# A nanobody against the helix-and-loop surface of Imm1

The nanobody studied here covered a patch near the C-terminal end of the Streptomyces immunity protein Imm1, where helices and adjoining loops presented a mixture of acidic and hydrophobic side chains. All structures were computed, and every change in binding described below was a prediction rather than a measurement.

Target sequence: MFEIRVICDPADADRVTAALTTAFAIGDARRYPTRDGKRTRLYLAADHHPAPKDWPTPEQAYASAPSINSEIGWTACTLATAECFTELDREFYLRKAALLDRIALLDEPAGTDGDATDTAFAAAVYLLDIDQPGVICDPRAYVRQQYARLHDQ

Starting nanobody sequence: QVQLQESGGGLVQAGGSLRLTCALSERTYRIYRIGWFRQPPGKEREFVASLRWYRGKAHYTDSVKGRFTISRDNAENTLYLQMNSLKTEDTAVYYCAAADYYSASDKDSFNYWGQGTQVTVSS

Co-folded model of the target and the binder:
């Protein structure tokens, strides 16, 4: 655990904080003006991102998942009922990525690198882009880990 | 913005071997396809070999199967092309190419390219 101290223009404070959150696990953040009032001091409690300790198998990650058909229906319905210009939440993207991973896993024992594999990878990358966990890992393994954690909590 | 840098090209006699190296400028989880292309003199650039970065079988154009091997080293963030039993028709500029999710709208699209390395096979 360590503290990051930054002096920057007030207009940059949010962008700097966002960039630092990509690199580190950021806890409490405090902001104060400088003595001349022209800049901002940031004090950010920080730690390294935790390394993933478990990489569940697909069987472990999806043991309690609803059927593939049920998740297709939920995904389609959620998209169809979303308001224009409304962002869907993280749970939607996690469940979509997990669904696509499960579909790809059905195809891959036949030894094909097909469109399902590419689609599952893309959805997994999108979840990583949302979470920005600061680790470099197989995106589909990340989806399985996050999906398993969703059902444990 | 990943950057690709090829090395290992040169002049070699037919029947010989070369190993091409492609260094990626940064580690990223977003590269899903990476491969090699070549442009023979006076011809269009053509596919040689590719693989998915995290999983998948290598794919080769028919003319190089059994002679060329594509591989990667995740720790060094590096792609290789081992070229054996070289023929004069393998003479070309060889390019490393990569595709990430946001740039690969088509299944065969590659959006990051190296500068190329010359391979010349003499008889």
């Amino acid at each position: 655990m360590f503290e990051i101290r930054v002096i920057c223009d007030p207009a940059d404070a949010d962008r700097v904080t966002a960039a630092l959150t990509t690199a580190f696990a950021i806890g409490d953040a405090r902001r104060y003006p400088t003595r001349d009032g022209k800049r901002t001091r940031l004090y950010l409690a920080a730690d390294h991102h935790p390394a993933p300790k478990d990489w569940p198998t697909p069987e472990q990650a999806y043991a309690s998942a609803p059927s593939i058909n049920s998740e297709i229906g939920w995904t389609a319905c959620t998209l169809a009922t979303a308001e224009c210009f409304t962002e869907l939440d993280r749970e939607f993207y996690l469940r979509k990525a997990a669904l696509l991973d499960r579909i790809a896993l059905l195809d891959e024992p036949a030894g094909t690198d097909g469109d399902a594999t590419d689609t599952a990878f893309a959805a997994a990358v999108y979840l990583l882009d949302i979470d920005q966990p600061g680790v470099i890992c197989d995106p589909r393994a990340y989806v399985r880990q996050q999906y398993a954690r969703l059902h444990d909590q | 913005q990943v950057q690709l840098q090829e090395s290992g090209g040169g002049l070699v006699q037919a029947g010989g071997s070369l190993r091409l190296t492609c260094a990626l400028s940064e580690r990223t989880y977003r590269i899903y396809r990476i491969g090699w292309f070549r442009q023979p003199p006076g011809k269009e650039r053509e596919f040689v070999a590719s693989l998915r970065w995290y999983r998948g079988k290598a794919h080769y154009t028919d003319s190089v199967k059994g002679r060329f091997t594509i591989s990667r080293d995740n720790a060094e963030n590096t792609l290789y092309l081992q070229m054996n039993s070289l023929k004069t028709e393998d003479t070309a500029v060889y390019y490393c190419a990569a595709a990430d999710y946001y740039s690969a709208s088509d299944k065969d699209s590659f959006n990051y390219w190296g500068q190329g390395t010359q391979v010349t096979v003499s008889s």

Residues were numbered sequentially along each chain, without an antibody numbering scheme. Each candidate carried one or more mutations in the nanobody and was compared with the working design, the highest-ranked sequence up to that point.

## CDR1 and CDR3 along the helical face

The first candidate carried Y32L in CDR1, where the tyrosine had rested against the target's D118 and F121. Predicted binding was stronger, and the candidate became the working design. Leucine kept both contacts, and the neighbouring binder residue R33 gained a salt bridge to D118, although the binder's K57 lost a backbone hydrogen bond to the target's D113. The smaller side chain may have preserved hydrophobic contact with F121 while leaving room for the arginine to reach the aspartate.

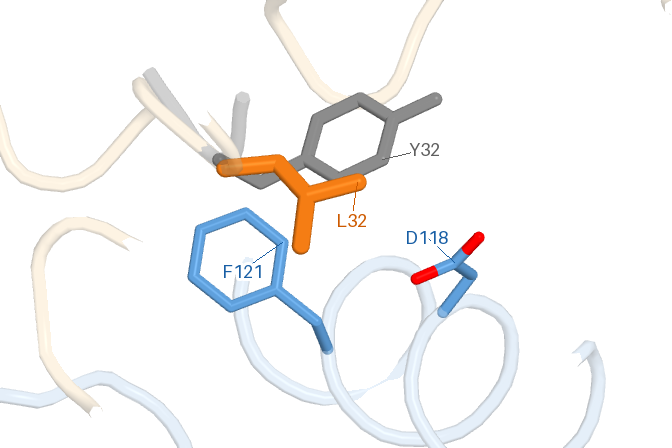
Y32L beside the target's D118 and F121, with the old side chain in gray, the new one in orange and target residues in blue. Here and below, any dashes link polar atoms that lie close in one sampled model; the text counts only contacts that most of the models share.

The next candidate combined R27L in CDR1 with Y102S and S103R in CDR3. R27 had lain against the target's I136, Y102 had only grazed its D129, and S103 had no lasting contact. The combination ranked far better and was carried forward. L27 still met I136, a chemically natural partner for leucine, while neither new CDR3 residue held a contact. Elsewhere, the binder's R30 gained packing against the target's V125, and the binder's R55 lost both a salt bridge to the target's E108 and an unfavourable approach to its R140. The gain could not be assigned to any one mutation.

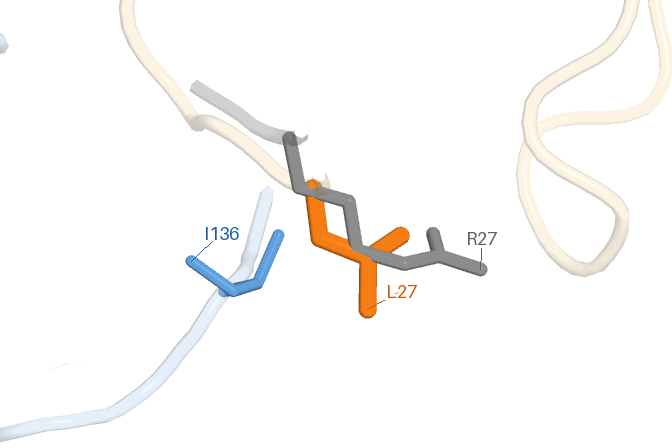
R27L beside the target's I136.

K57E in CDR2 was then tested with Y101S and S105Y in CDR3. K57 had brushed the target's G111 and D113, Y101 had packed against F121, A122 and V125, and S105 had no stable partner. Together they were predicted to impair binding severely. No reliable pose emerged, and the candidate was discarded. Removing an aromatic ring from a hydrophobic patch and placing a negative charge near D113 were both plausible causes, but they were not tested separately.

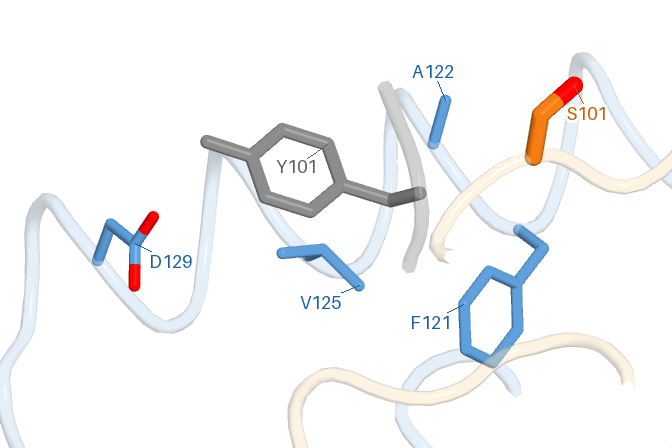
Y101S, overlaid on the earlier pose, with the target's F121, A122, V125 and D129.

R30P altered a CDR1 arginine that lay against the target's V125 and formed a salt bridge with D129. This candidate ranked far lower, and R30 was retained. The complex could not be modelled with confidence. Proline lacked both the reach and the charge of arginine, and its constrained backbone may also have disturbed the loop.

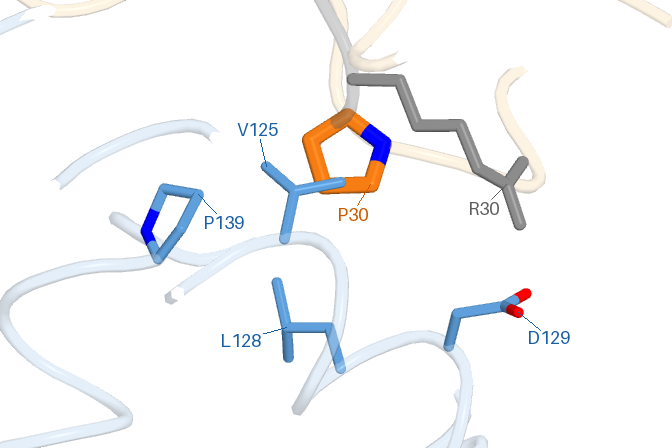
R30P near the target's V125, L128, D129 and P139.

S109F replaced a CDR3 serine that made no steady contact with Imm1. Predicted binding was weaker, so the serine stayed. Phenylalanine found no partner either, but contacts shifted elsewhere. The binder's R55 gained packing against the target's E108 and salt bridges to E108 and D113, while the binder's L27 and Y29 lost their packing against I136 and P139, respectively. The bulky ring may have acted indirectly, moving CDR1 away from the target's loop.

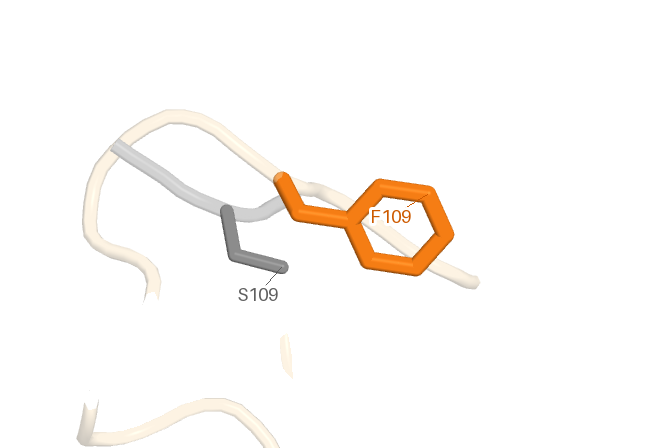
S109F, with no target residue close enough to be drawn.

K107H changed a CDR3 lysine at the fringe of the target's D115 and D118. The ranking was essentially unchanged, and the working design kept its lysine. Histidine packed against both aspartates and hydrogen bonded to them. These closer contacts may merely have offset the loss of a full positive charge near an acidic surface.

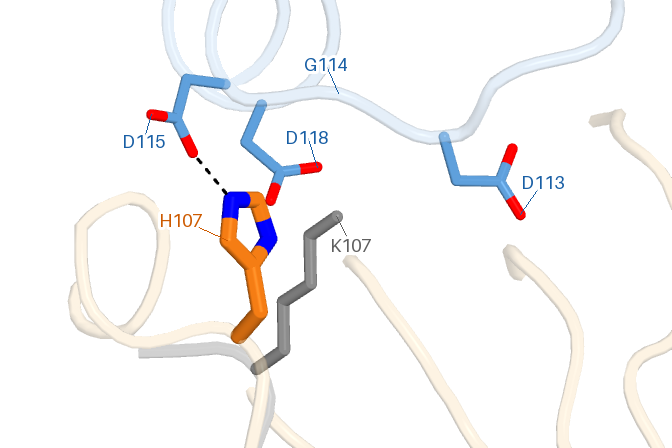
K107H with the target's D113, G114, D115 and D118.

## CDR1 around the target's V125 and D129

R30V put a short, branched side chain in place of the arginine that spanned the target's V125 and D129. The mutation was predicted to impair binding greatly and was rejected. No dependable pose was obtained. Valine did not impose proline's backbone constraint, so the two results together pointed to the loss of the arginine side chain as the shared cause.

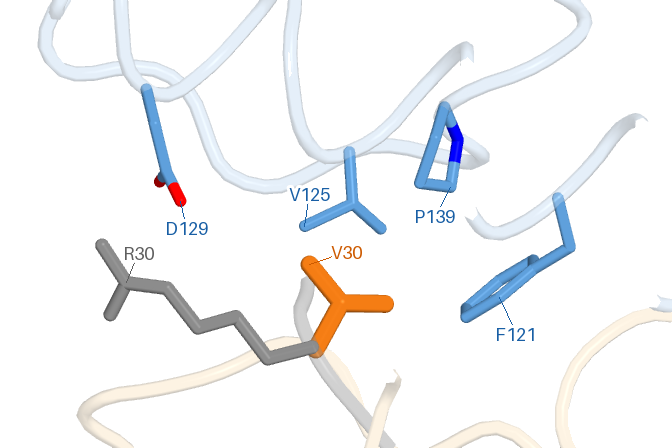
R30V, overlaid on the earlier pose, with the target's F121, V125, D129 and P139.

At the adjacent position, Y29L replaced a tyrosine that nestled against the target's V125, L128 and P139 and hydrogen bonded to D129. The candidate ranked much worse and was set aside. Its placement on Imm1 was uncertain. Leucine was hydrophobic enough for these neighbours, but it offered neither the flat ring nor the hydroxyl, and either loss could have mattered.

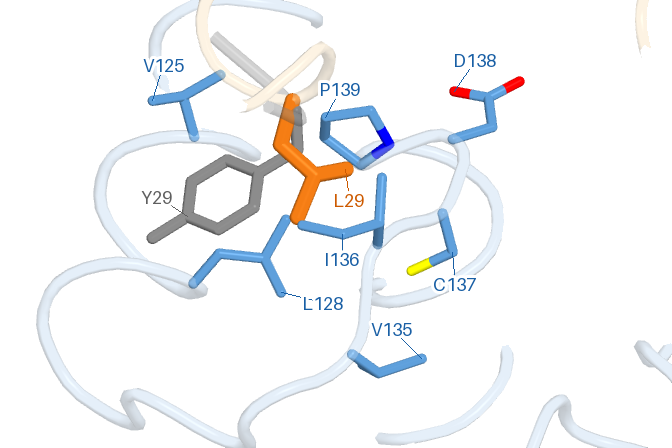
Y29L, overlaid on the earlier pose, with the target's V125, L128 and V135 to P139.

L27S, Y29K and R30K were introduced together in CDR1. L27 had touched the target's I136, while Y29 and R30 had shared V125 and D129, with Y29 also reaching L128 and P139. Predicted binding was far weaker, and none of the three was kept. The model gave no trustworthy pose. Two lysines preserved positive charge near D129, so charge alone appeared insufficient, although the simultaneous changes left open whether lysine could have served at position 30 by itself.

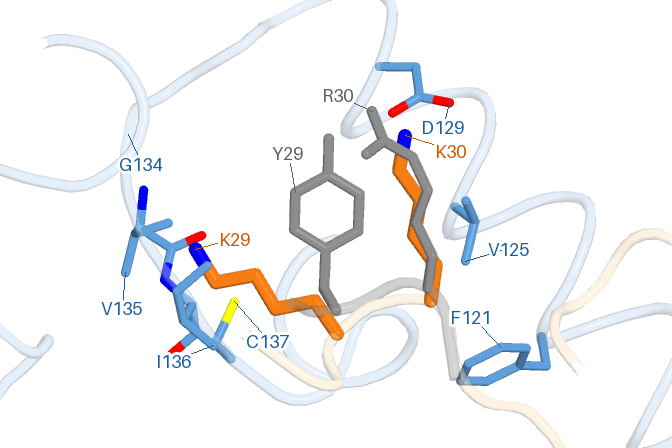
Y29K and R30K, overlaid on the earlier pose, with target residues including F121, V125, D129 and I136.

## CDR2 and the neighbouring CDR1 contacts

G56S added a small side chain in CDR2, where glycine had made only glancing contact with the target's D113. It was predicted to improve binding and entered the working design. Serine itself had no steady partner. However, the binder's R55 now packed against the target's E108 and formed salt bridges with E108 and D113, while the binder's R52 gave up its salt bridge to D113 and its packing against T117. Replacing a flexible glycine may have favoured a loop shape that directed R55 toward the acidic residues. Similar R55 contacts had appeared with S109F, so they did not by themselves guarantee a higher rank.

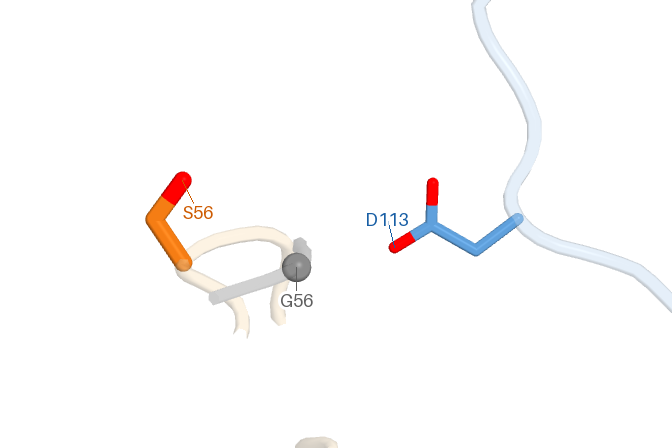
G56S near the target's D113.

Y29F removed only the hydroxyl from the CDR1 tyrosine, which packed against the target's V125, L128 and P139 and hydrogen bonded to D129. The candidate ranked far lower and was dropped. It yielded no convincing pose even though the aromatic ring remained. This suggested that the hydrogen bond to D129 was central, an inference that also fitted the leucine result.

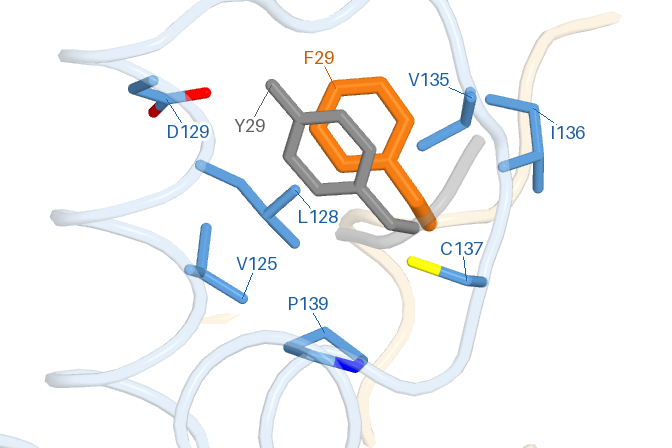
Y29F, overlaid on the earlier pose, with target residues including V125, L128, D129 and P139.

Another candidate changed all three loops, with L32M, R52K and A104I. L32 had packed against the target's D118 and F121, and A104 against D118. R52 had formed a salt bridge with D118 while lying against D113 and hydrogen bonding to its backbone. Predicted binding was much weaker, and the working design stood. No pose could be assigned with confidence. All three positions converged on D118, where isoleucine may have caused crowding or lysine may have failed to reproduce arginine's several bonds.

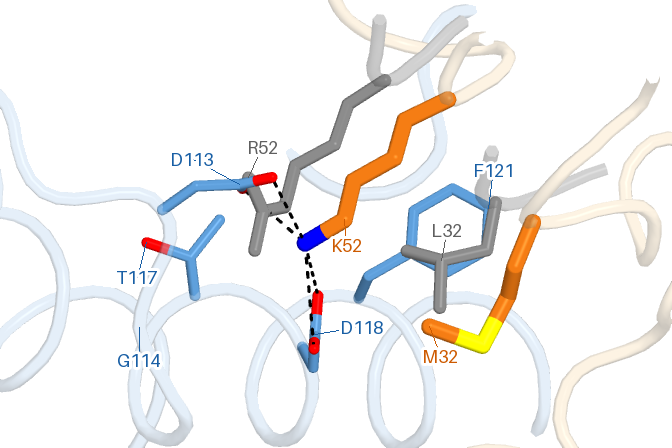
R52K and L32M with the target's D113, G114, T117, D118 and F121.

R52Y, Y54H and R55N were combined within CDR2. R52 had engaged the target's D113 and D118, and R55 its E108 and D113, though R55 also sat near the like-charged R140. Y54 had packed against F121, C137, D138 and P139 and hydrogen bonded to the backbone of C137. The set was predicted to impair binding heavily and was not adopted. The binding arrangement was left unresolved. Losing two positive charges opposite an acidic region, along with the tyrosine, probably outweighed any relief near R140, but the individual costs were unknown.

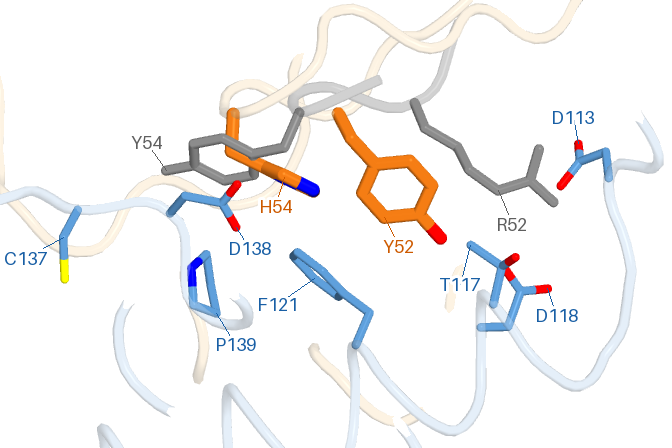
Y54H and R52Y with target residues including D113, D118, F121 and C137.

R30S and L32G in CDR1 were tested with Y54M in CDR2. The original residues had contacted, respectively, the target's V125 and D129, its D118 and F121, and its F121 and C137 to P139. This candidate ranked far worse and was also discarded. It produced no credible pose. Loss of R30 may have been enough, given the earlier single mutations, so the result said little about glycine or methionine individually.

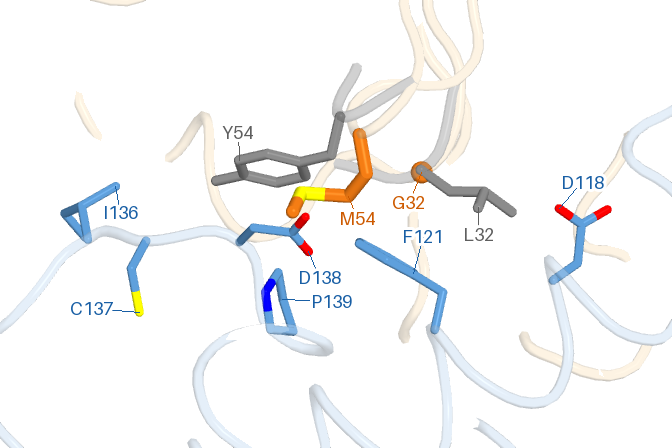
Y54M and L32G, overlaid on the earlier pose, with the target's D118, F121 and I136 to P139.

R30L offered a larger hydrophobic replacement for the arginine that contacted the target's V125 and D129. Predicted binding was far weaker, and the arginine remained. Again there was no reliable pose. Leucine could in principle have packed against V125, but like proline and valine it could not pair with D129, which made the lost salt bridge the most consistent explanation.

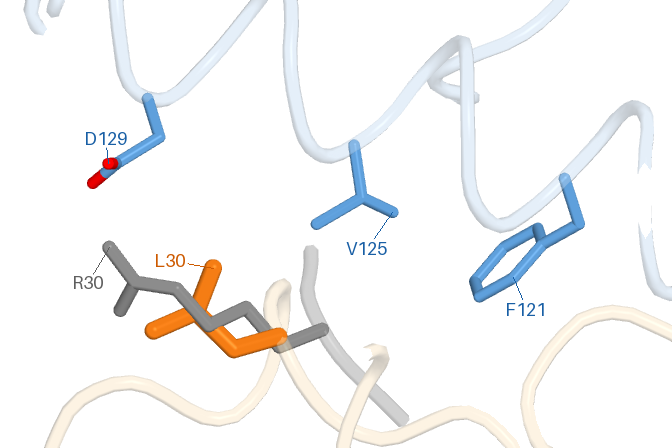
R30L with the target's F121, V125 and D129.

## The resulting interface

The highest-ranked design carried R27L, Y32L, G56S, Y102S and S103R. It ranked far better than the starting nanobody, and its interface was predicted with confidence.

Final nanobody sequence: QVQLQESGGGLVQAGGSLRLTCALSELTYRILRIGWFRQPPGKEREFVASLRWYRSKAHYTDSVKGRFTISRDNAENTLYLQMNSLKTEDTAVYYCAAADYSRASDKDSFNYWGQGTQVTVSS

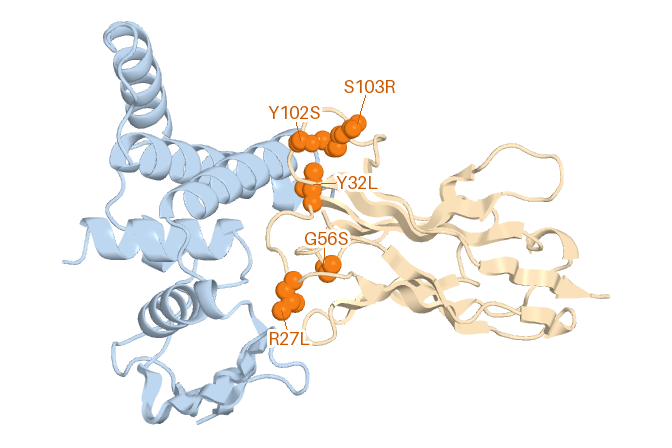
The final complex, with Imm1 in pale blue, the nanobody in pale orange and the side chains that differ from the start as orange spheres.

Of the five new residues, only L32 made steady contact with Imm1 in the final model, where even the contact between L27 and the target's I136 was no longer evident. Much of the predicted gain may therefore have come from repositioning residues that were already present.

The predictions most clearly favoured tyrosine at binder position 29 and arginine at 30, each combining packing against the target's V125 with a polar bond to D129. Around the target's F121, they favoured leucine over tyrosine at 32. The binder's Y54 and Y101 supplied aromatic packing on the same patch, with Y54 also bonding to the backbone of C137. The target's acidic E108, D113 and D118 were met by the binder's R33, R52 and R55, supported by serine at 56 and a small alanine at 104. The evidence for keeping R52, Y54, R55, Y101 and A104 was less direct, since they were changed only in combinations, and R33 was never varied.

The predictions argued against removing the hydroxyl at 29, placing a nonpolar residue at 30, adding a bulky ring at 109, or stripping several aromatic and basic contacts at once. Overall, they favoured side chains that covered the hydrophobic patch of Imm1 while also satisfying the acidic residues along its edge.